The surface that the binder comes to cover is a set of beta strands and their adjoining loops, with charged, polar and hydrophobic side chains side by side. It belongs to a surface antigen domain-containing protein from Hyphomicrobiales, and the binder is a nanobody. Every structure and binding effect described here is computed, not measured.

Target sequence: MSDDDQLVTGSLKPQPVALSVPTGDAPQGIATTDWAQAKVALDQALKSRDTGASMPWQNTITGARGTSTPLGALKDNGCRDFRIGVVDSTGEHWVQGEACRDGKGTTLSQVRVLGRA

Starting nanobody: EVQLLESGGGEVQPGGSLRLSCAASGFTISEASNSWYRQAPGKQREWVSVIMQGGRIFYAESVKGRFTISRDNAKNTLYLQMSSLRAEDTAVYYCTSMQWYSSPSDKDKLYWGQGTLVTVKP

Co-folded model of the target and the binder:
Amino acid sequence: MSDDDQLVTGSLKPQPVALSVPTGDAPQGIATTDWAQAKVALDQALKSRDTGASMPWQNTITGARGTSTPLGALKDNGCRDFRIGVVDSTGEHWVQGEACRDGKGTTLSQVRVLGRA
Amino acid sequence: EVQLLESGGGEVQPGGSLRLSCAASGFTISEASNSWYRQAPGKQREWVSVIMQGGRIFYAESVKGRFTISRDNAKNTLYLQMSSLRAEDTAVYYCTSMQWYSSPSDKDKLYWGQGTLVTVKP
Repeated sequence: MSDDDQLVTGSLKPQPVALSVPTGDAPQGIATTDWAQAKVALDQALKSRDTGASMPWQNTITGARGTSTPLGALKDNGCRDFRIGVVDSTGEHWVQGEACRDGKGTTLSQVRVLGRA
Repeated sequence: EVQLLESGGGEVQPGGSLRLSCAASGFTISEASNSWYRQAPGKQREWVSVIMQGGRIFYAESVKGRFTISRDNAKNTLYLQMSSLRAEDTAVYYCTSMQWYSSPSDKDKLYWGQGTLVTVKP
């Protein structure tokens, strides 16, 4: 079962931690715990002053690995595009969307799996 | 505009080796994520290997240790060196590319080559 939430919430923290890695359902074809790891890495990359930084991640339970990369500079709406690459037992998956940071955390929107056409 | 052209397929005995090539045009291969997939008769398409943006390389467990993905940026060409081939490696092999775009609304797909057939005699 991959519905454990140890990667999303952190071990001893109060439940407000869920707001610092904002909710969006895992994209189609990506395991929930893999997505949680990818989002943590994305949040780390977004906090970096290095605007091109690609943050690697892995899920040692599932064996999935990947990268989370903010794209470009802040857009007119105050958000940045992002791309997340996931490699798991079924192959490679690419996800793109927008990430918007405020004083409490990161909100993802327009999340799409690329290459499904 | 984007084109991917595979070559190097053929017949080989079990335990043999082949090198597949994928000539890319219309983009710079080092700036993309490039992969190999394969499809055996009657089966779903299966991911084989990838070089991700930034150079990280991953393999499917079934080919790890036997296949090596690489690229030659000067020739704009992706390679798959296959060794210790087995009957279950028989498939059409496809080269793919995921291009970088600034917005999801621009493009939503992988680009695919035409495929090259690899047959490993039983």

Numbering runs sequentially along each chain and follows no antibody scheme. Each design changes the running best, initially the starting nanobody, which cannot be placed reliably on the target.

The first design changes F to Y at position 58 in CDR2 and L to N at position 110 in CDR3. Neither old residue has known contacts. Against the running best, the variant is at a predicted disadvantage in binding. Both side chains become more polar, but there is still no dependable pose to interpret.

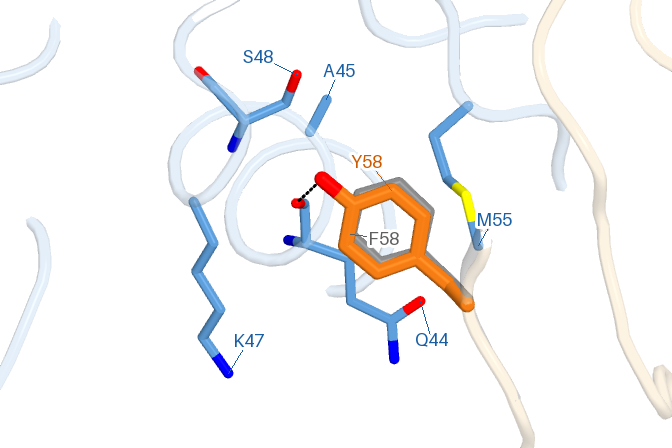
F to Y at position 58, with the old binder laid onto the new pose, showing the old side chain in gray, the new in orange, and target Q44, A45, K47, S48 and M55 in blue. Each close-up shows one of several predicted models, with close polar atoms joined by dashes; the description keeps to bonds found in a majority of the models.

Next come V to K at position 50 in CDR2 and W to E at position 100 in CDR3, again with unknown contacts. Weaker binding is computed. Charges replace hydrophobic side chains, but placement remains uncertain, and so does the cause.

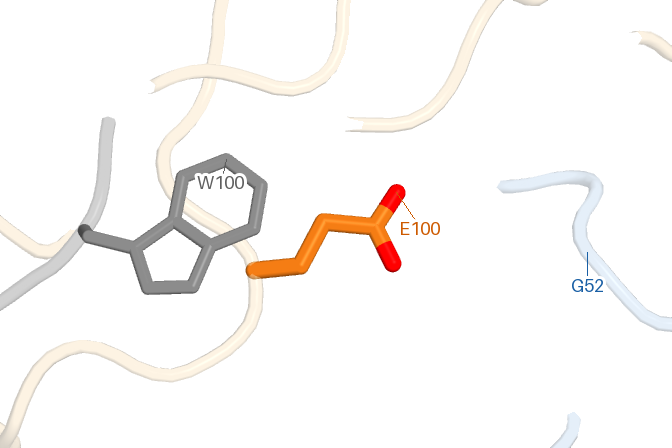
W to E at position 100 with target G52, the old binder laid onto the new pose.

Now take M to V at position 52 in CDR2 and Y to W at position 101 in CDR3, on the same unplaced nanobody. Under these changes, predicted binding is worse. No trustworthy pose emerges to explain why.

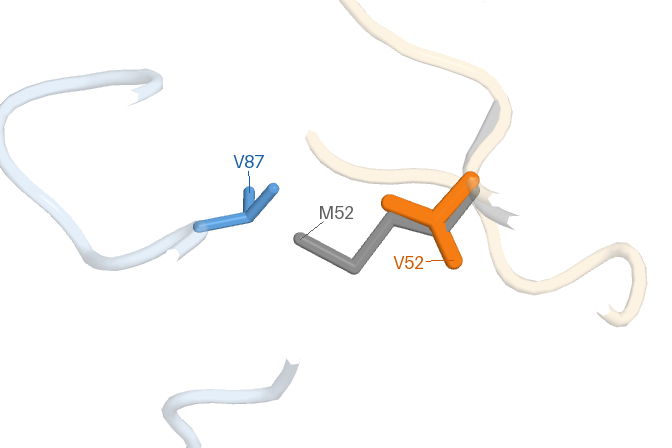
M to V at position 52 with target V87, the old binder laid onto the new pose.

Another design changes P to I at position 104 and D to H at position 108, both in CDR3 and without established partners. Compared with the running best, the predicted advantage goes to the variant, and both changes are kept. The nanobody now has a defined pose, with I104 against target D81 and H108 against target L114. Removing proline may free the loop, and histidine may suit a leucine neighbour better than a carboxylate does, but this design cannot separate the effects.

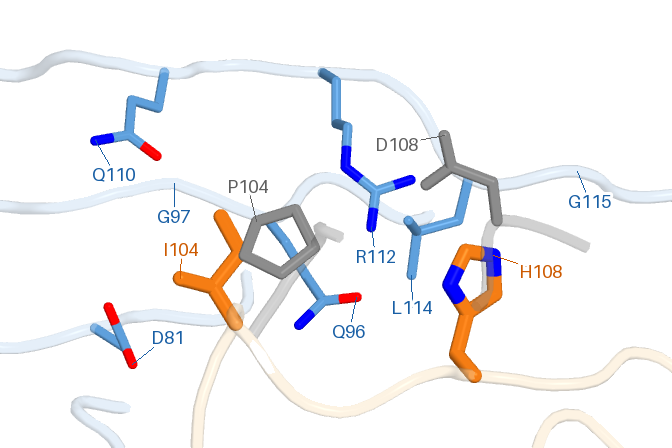
P to I at position 104 and D to H at position 108, with target residues including D81 and L114.

Consider S to K at position 33 in CDR1 and S to D at position 102 in CDR3. The first serine rests on target W94, and the second grazes target L71 and G72. Much weaker binding is computed, and the pose becomes uncertain. A long, charged lysine may fit poorly beside the tryptophan, though the aspartate could also be responsible.

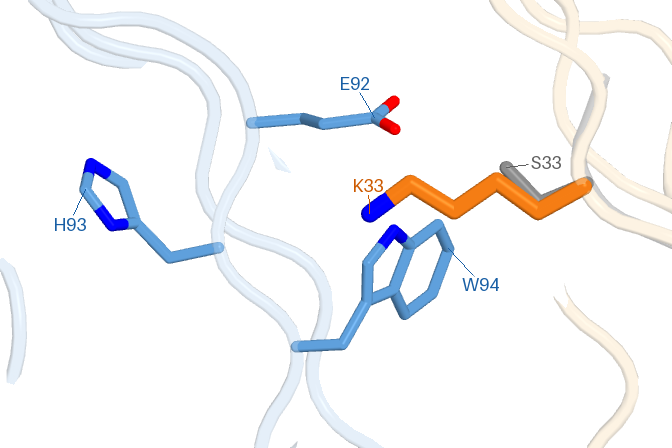
S to K at position 33, laid onto the earlier pose, with target E92, H93 and W94.

The next change is V to R at position 50, where valine lightly brushes target V87 and E92. Under it, predicted binding is far worse, with no reliable placement. Arginine could in principle pair with that glutamate, but it probably lacks room here.

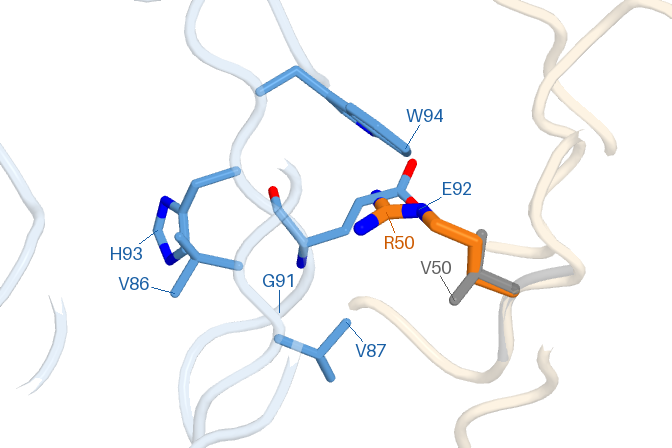
V to R at position 50, laid onto the earlier pose, with target V87, E92 and W94.

In CDR1, S to T at position 35 alters a serine that hydrogen-bonds to target E92. Against the running best, predicted binding is a tie, so serine stays. Threonine keeps the bond, suggesting that either small hydroxyl side chain will serve. Binder S33 and W100 gain hydrogen bonds to target E92 and Q96 respectively, and binder D106 meets target R112, without net benefit.

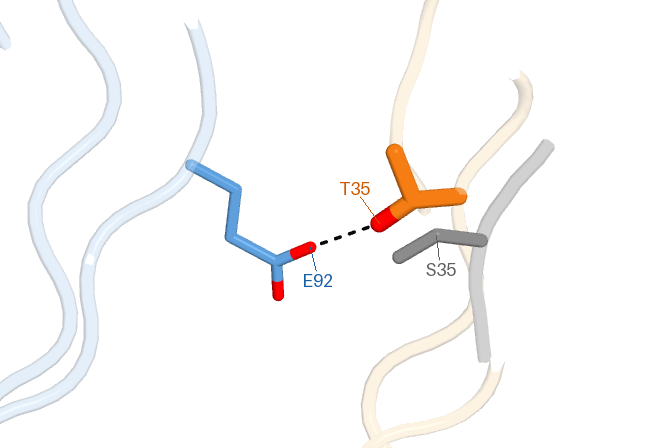
S to T at position 35, with target E92.

Now consider W to F at position 100, where tryptophan lies against target R83 and W94. Tighter binding is computed, and the change is carried forward. Phenylalanine keeps those partners and adds target L114. Elsewhere, binder S33 gains a hydrogen bond to target E92, and binder M52 reaches target V87. The smaller ring may let the surfaces settle together while preserving aromatic packing.

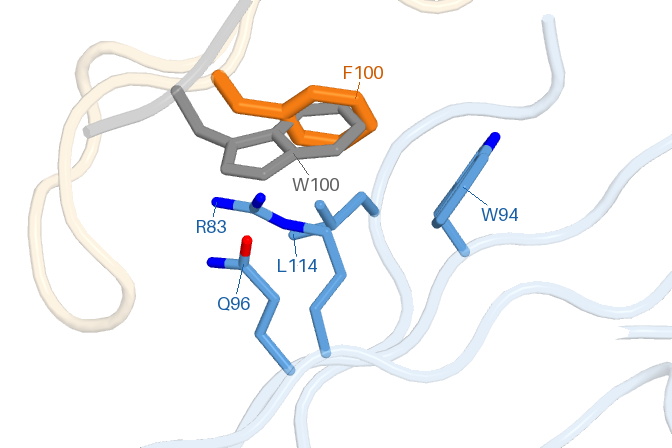
W to F at position 100, with target R83, W94, Q96 and L114.

The next design combines S to H at position 35 with M to L at position 52. The serine bonds to target E92, while the methionine covers target G85, V87 and W94. Under this pair, modelled binding is far worse, and the pose is no longer credible. Histidine may crowd the glutamate, or branched leucine may fail to follow the surface as flexible methionine does.

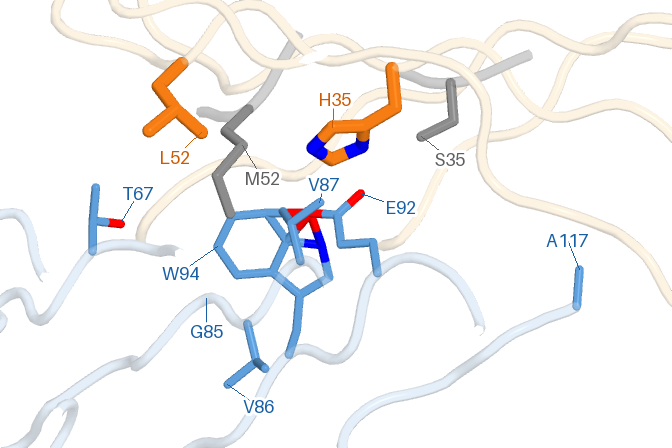
M to L at position 52 and S to H at position 35, with target G85, V87, E92 and W94.

Take S to F at position 33 and S to L at position 35. Both serines hydrogen-bond to target E92, and the first also touches target W94. The predicted advantage lies with the running best, by a wide margin. The variant cannot be placed with confidence, plausibly because bulky hydrophobic groups deprive the glutamate of space and polar partners.

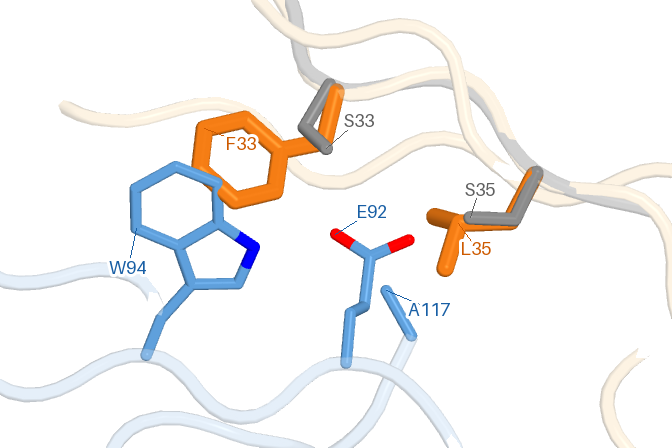
S to F at position 33 and S to L at position 35, laid onto the earlier pose, with target E92, W94 and A117.

Next, S to G at position 33 accompanies F to L at position 100. The serine contacts target E92 and W94, and the phenylalanine target R83, W94 and L114. Weaker binding is computed. Glycine loses the hydrogen bond and only skims target W94, while leucine no longer reaches target L114. Binder R56 also leaves target P56. Thinner packing seems to outweigh a new bond from binder Y37 to target E92 and a contact between binder W47 and target T90.

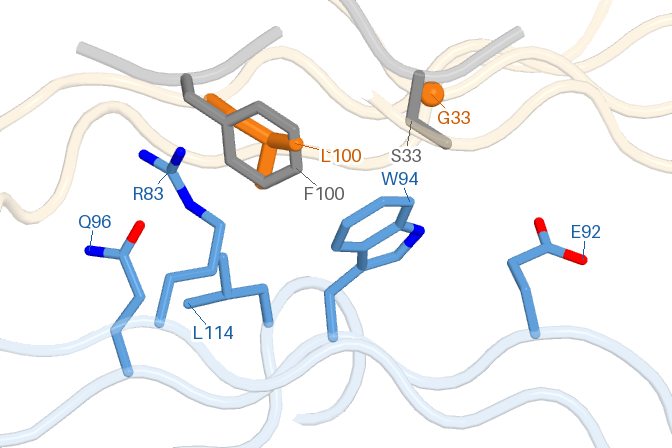
F to L at position 100 and S to G at position 33, with target R83, E92, W94 and L114.

Another design changes F to N at position 58 and F to M at position 100. The first ring sits on target R65 and V87, the second on target R83, W94 and L114. Under these changes, predicted binding is much worse, with no dependable pose. Losing flat hydrophobic faces is a likely cause, though the share of each is unknown.

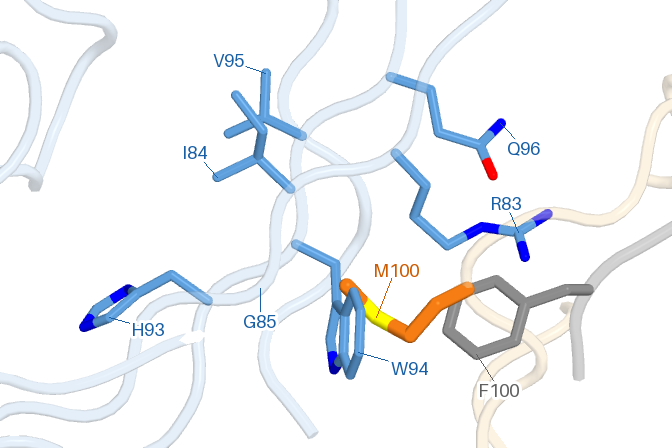
F to M at position 100, laid onto the earlier pose, with target R83, W94 and Q96.

Now pair F to Y at position 58, beside target R65 and V87, with H to F at position 108, beside target L114. The comparison gives the running best a large predicted advantage. Tyrosine retains target R65 and bonds to the backbone of target G66 but leaves target V87, while binder F108 still meets target L114. The backbones of binder S102 and S105 gain bonds to target Q96, and binder S103 touches target L71. These contacts do not explain so large a loss.

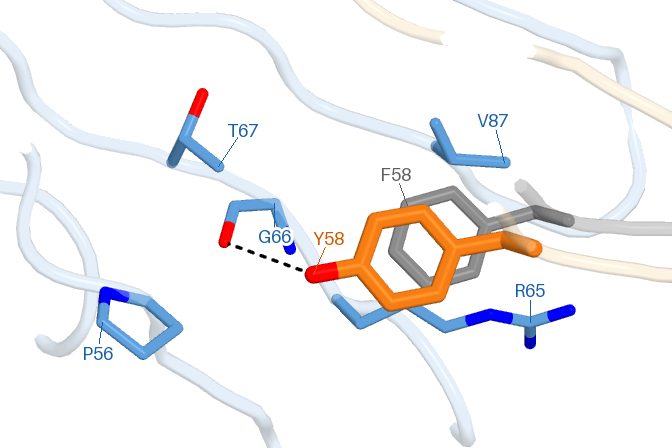
F to Y at position 58, with target R65, G66 and V87.

Consider S to T at position 33 and R to D at position 56 in CDR2. The serine contacts target E92 and W94, and the arginine lies along target P56 and T67. Computed binding is weaker. Threonine stays on the tryptophan but loses the hydrogen bond, and aspartate finds no lasting partner. Binder M52 leaves target G85, and binder Q53 loses its bond to target R83. Aspartate may be too short to replace arginine's packing, although either change could contribute.

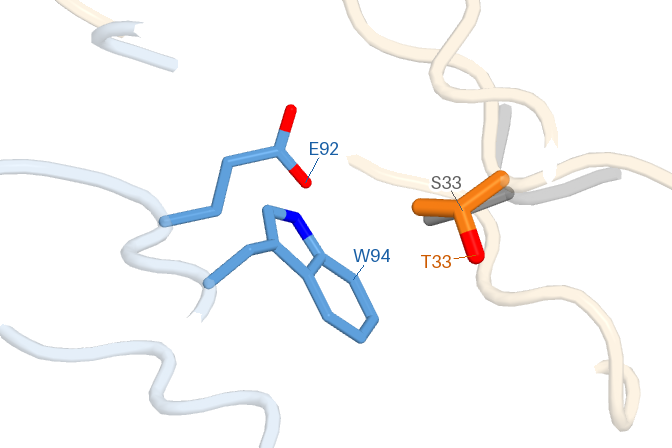
S to T at position 33, with target E92 and W94.

Next come S to E at position 33, which contacts target E92 and W94, and F to Y at position 100, which contacts target R83, W94 and L114. Under them, binding is predicted to be far worse, and placement becomes unreliable. The new glutamate may repel target E92, or the tyrosine hydroxyl may be hard to accommodate.

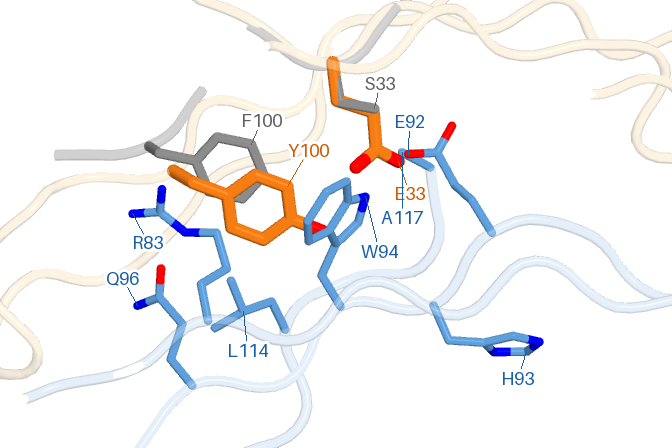
F to Y at position 100 and S to E at position 33, laid onto the earlier pose, with target R83, E92, W94 and L114.

On its own, F to D at position 58 replaces the ring lying against target R65 and V87. In predicted binding, the advantage goes to the running best. Aspartate forms a salt bridge with that arginine and still touches the valine. The ion pair probably does not repay the loss of broad aromatic packing and the cost of stripping water from the charges.

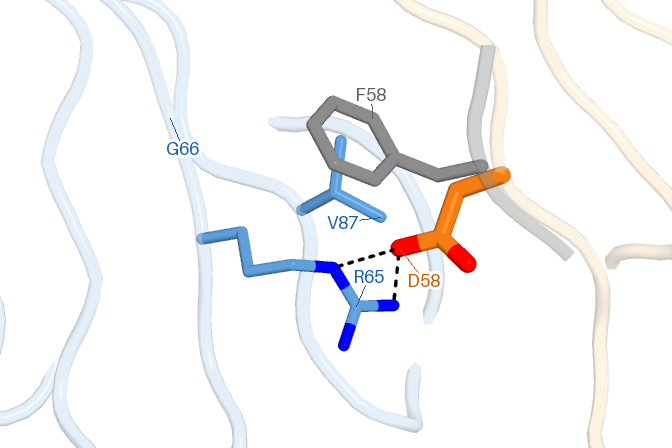
F to D at position 58, with target R65, G66 and V87.

Now take Q to D at position 53 in CDR2 and M to R at position 98 in CDR3. The glutamine hydrogen-bonds to target R83, and the methionine touches target W94, L114 and G115. Much tighter binding is computed, and both changes join the running best. Binder D53 forms a salt bridge with target R83, rests against target T69 and W94, and bonds through its backbone to target S54. Binder R98 stays on target W94 and bonds to the backbone of target G115.

The neighbours adjust too. Binder Y37 replaces binder S33 as a partner of target E92, binder M52 trades target V87 for T67 and V86, and binder W47 leaves target G91. The likely benefit is well-matched polar pairing combined with packing, but neither change can be credited alone.

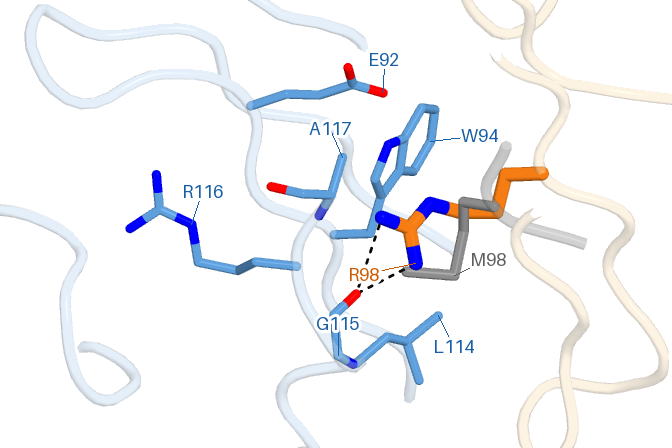
M to R at position 98, with target E92, W94, L114 and G115.

The change I to P at position 104 restores the starting residue where isoleucine leans on target D81. Under it, predicted binding is worse. Proline hardly reaches that aspartate, and hydrogen bonds disappear between binder S102 and target Q96 and between binder S103 and target D81. Isoleucine therefore appears to matter in itself, perhaps by allowing a loop shape that proline's ring restricts.

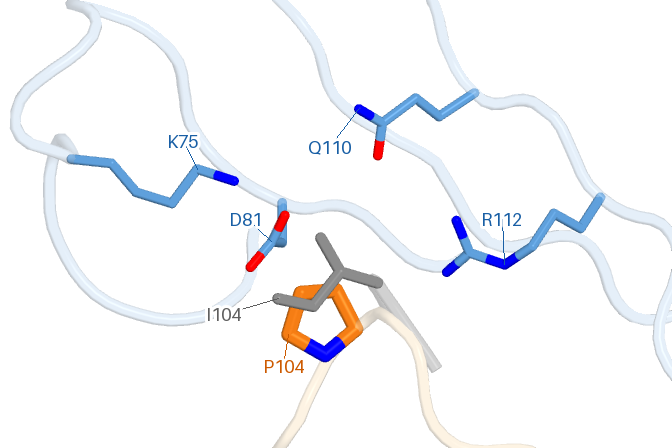
I to P at position 104, with target K75, D81, Q110 and R112.

Another design changes R to H at position 56 and Q to D at position 99 in CDR3. The arginine lies on target P56 and T67 and bonds to the backbone of target S54, while the glutamine has no persistent partner. Against the running best, the prediction is a tie, and neither change is kept. Histidine preserves the packing without the bond, aspartate remains unengaged, and binder S103 loses contact with target D81. Packing may be the main requirement at position 56.

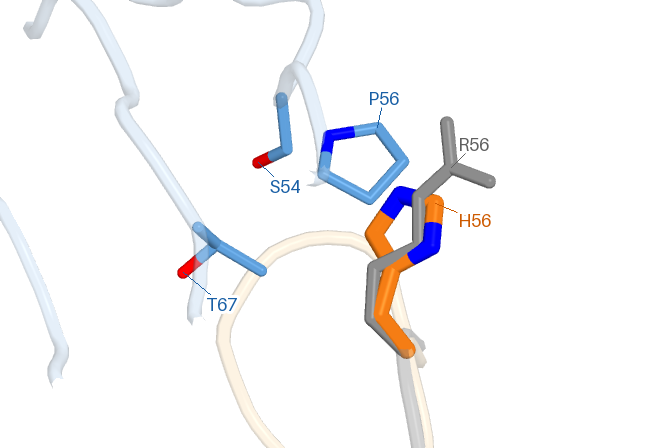
R to H at position 56, with target S54, P56 and T67.

The overall best carries Q to D at position 53, M to R at position 98, W to F at position 100, P to I at position 104 and D to H at position 108. It has a confidently modelled interface and is predicted to bind far better than the start.

Its sequence: EVQLLESGGGEVQPGGSLRLSCAASGFTISEASNSWYRQAPGKQREWVSVIMDGGRIFYAESVKGRFTISRDNAKNTLYLQMSSLRAEDTAVYYCTSRQFYSSISDKHKLYWGQGTLVTVKP

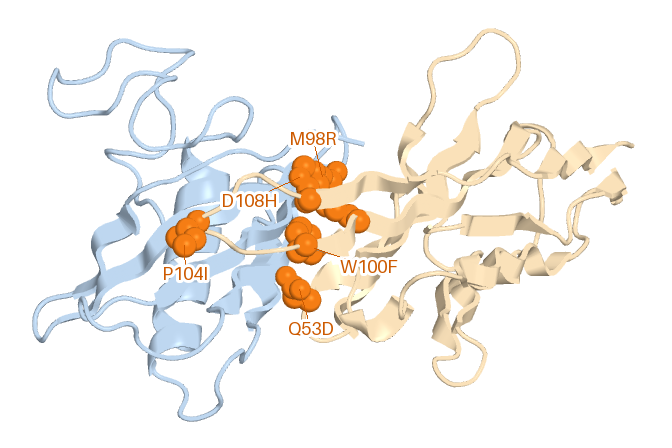
The final complex, with the target pale blue, the binder pale orange, and side chains that differ from the start as orange spheres.

The predictions favor a binder that packs around target W94 and supplies partners for the charges nearby. That means phenylalanine at position 100, flexible methionine at 52, and small polar side chains at 33 and 35, with a hydroxyl at 35 joining framework Y37 at target E92. Aspartate at 53 and arginine at 98 are favored as a pair, facing target R83 and the backbone of target G115. Further out, the predictions favor phenylalanine at 58 against target R65, a side chain at 56 that can cover target P56 and T67, and isoleucine at 104 by target D81. Histidine at 108, on target L114, is supported only in combination.

They disfavor arginine at 50, proline at 104, and trading the ring at 58 for a salt bridge. Bulky or charged residues at 33 and 35 and nonaromatic ones at 100 also look unfavorable, although that evidence comes from paired changes. On this surface, a new polar contact is most likely to help when the packing around it survives.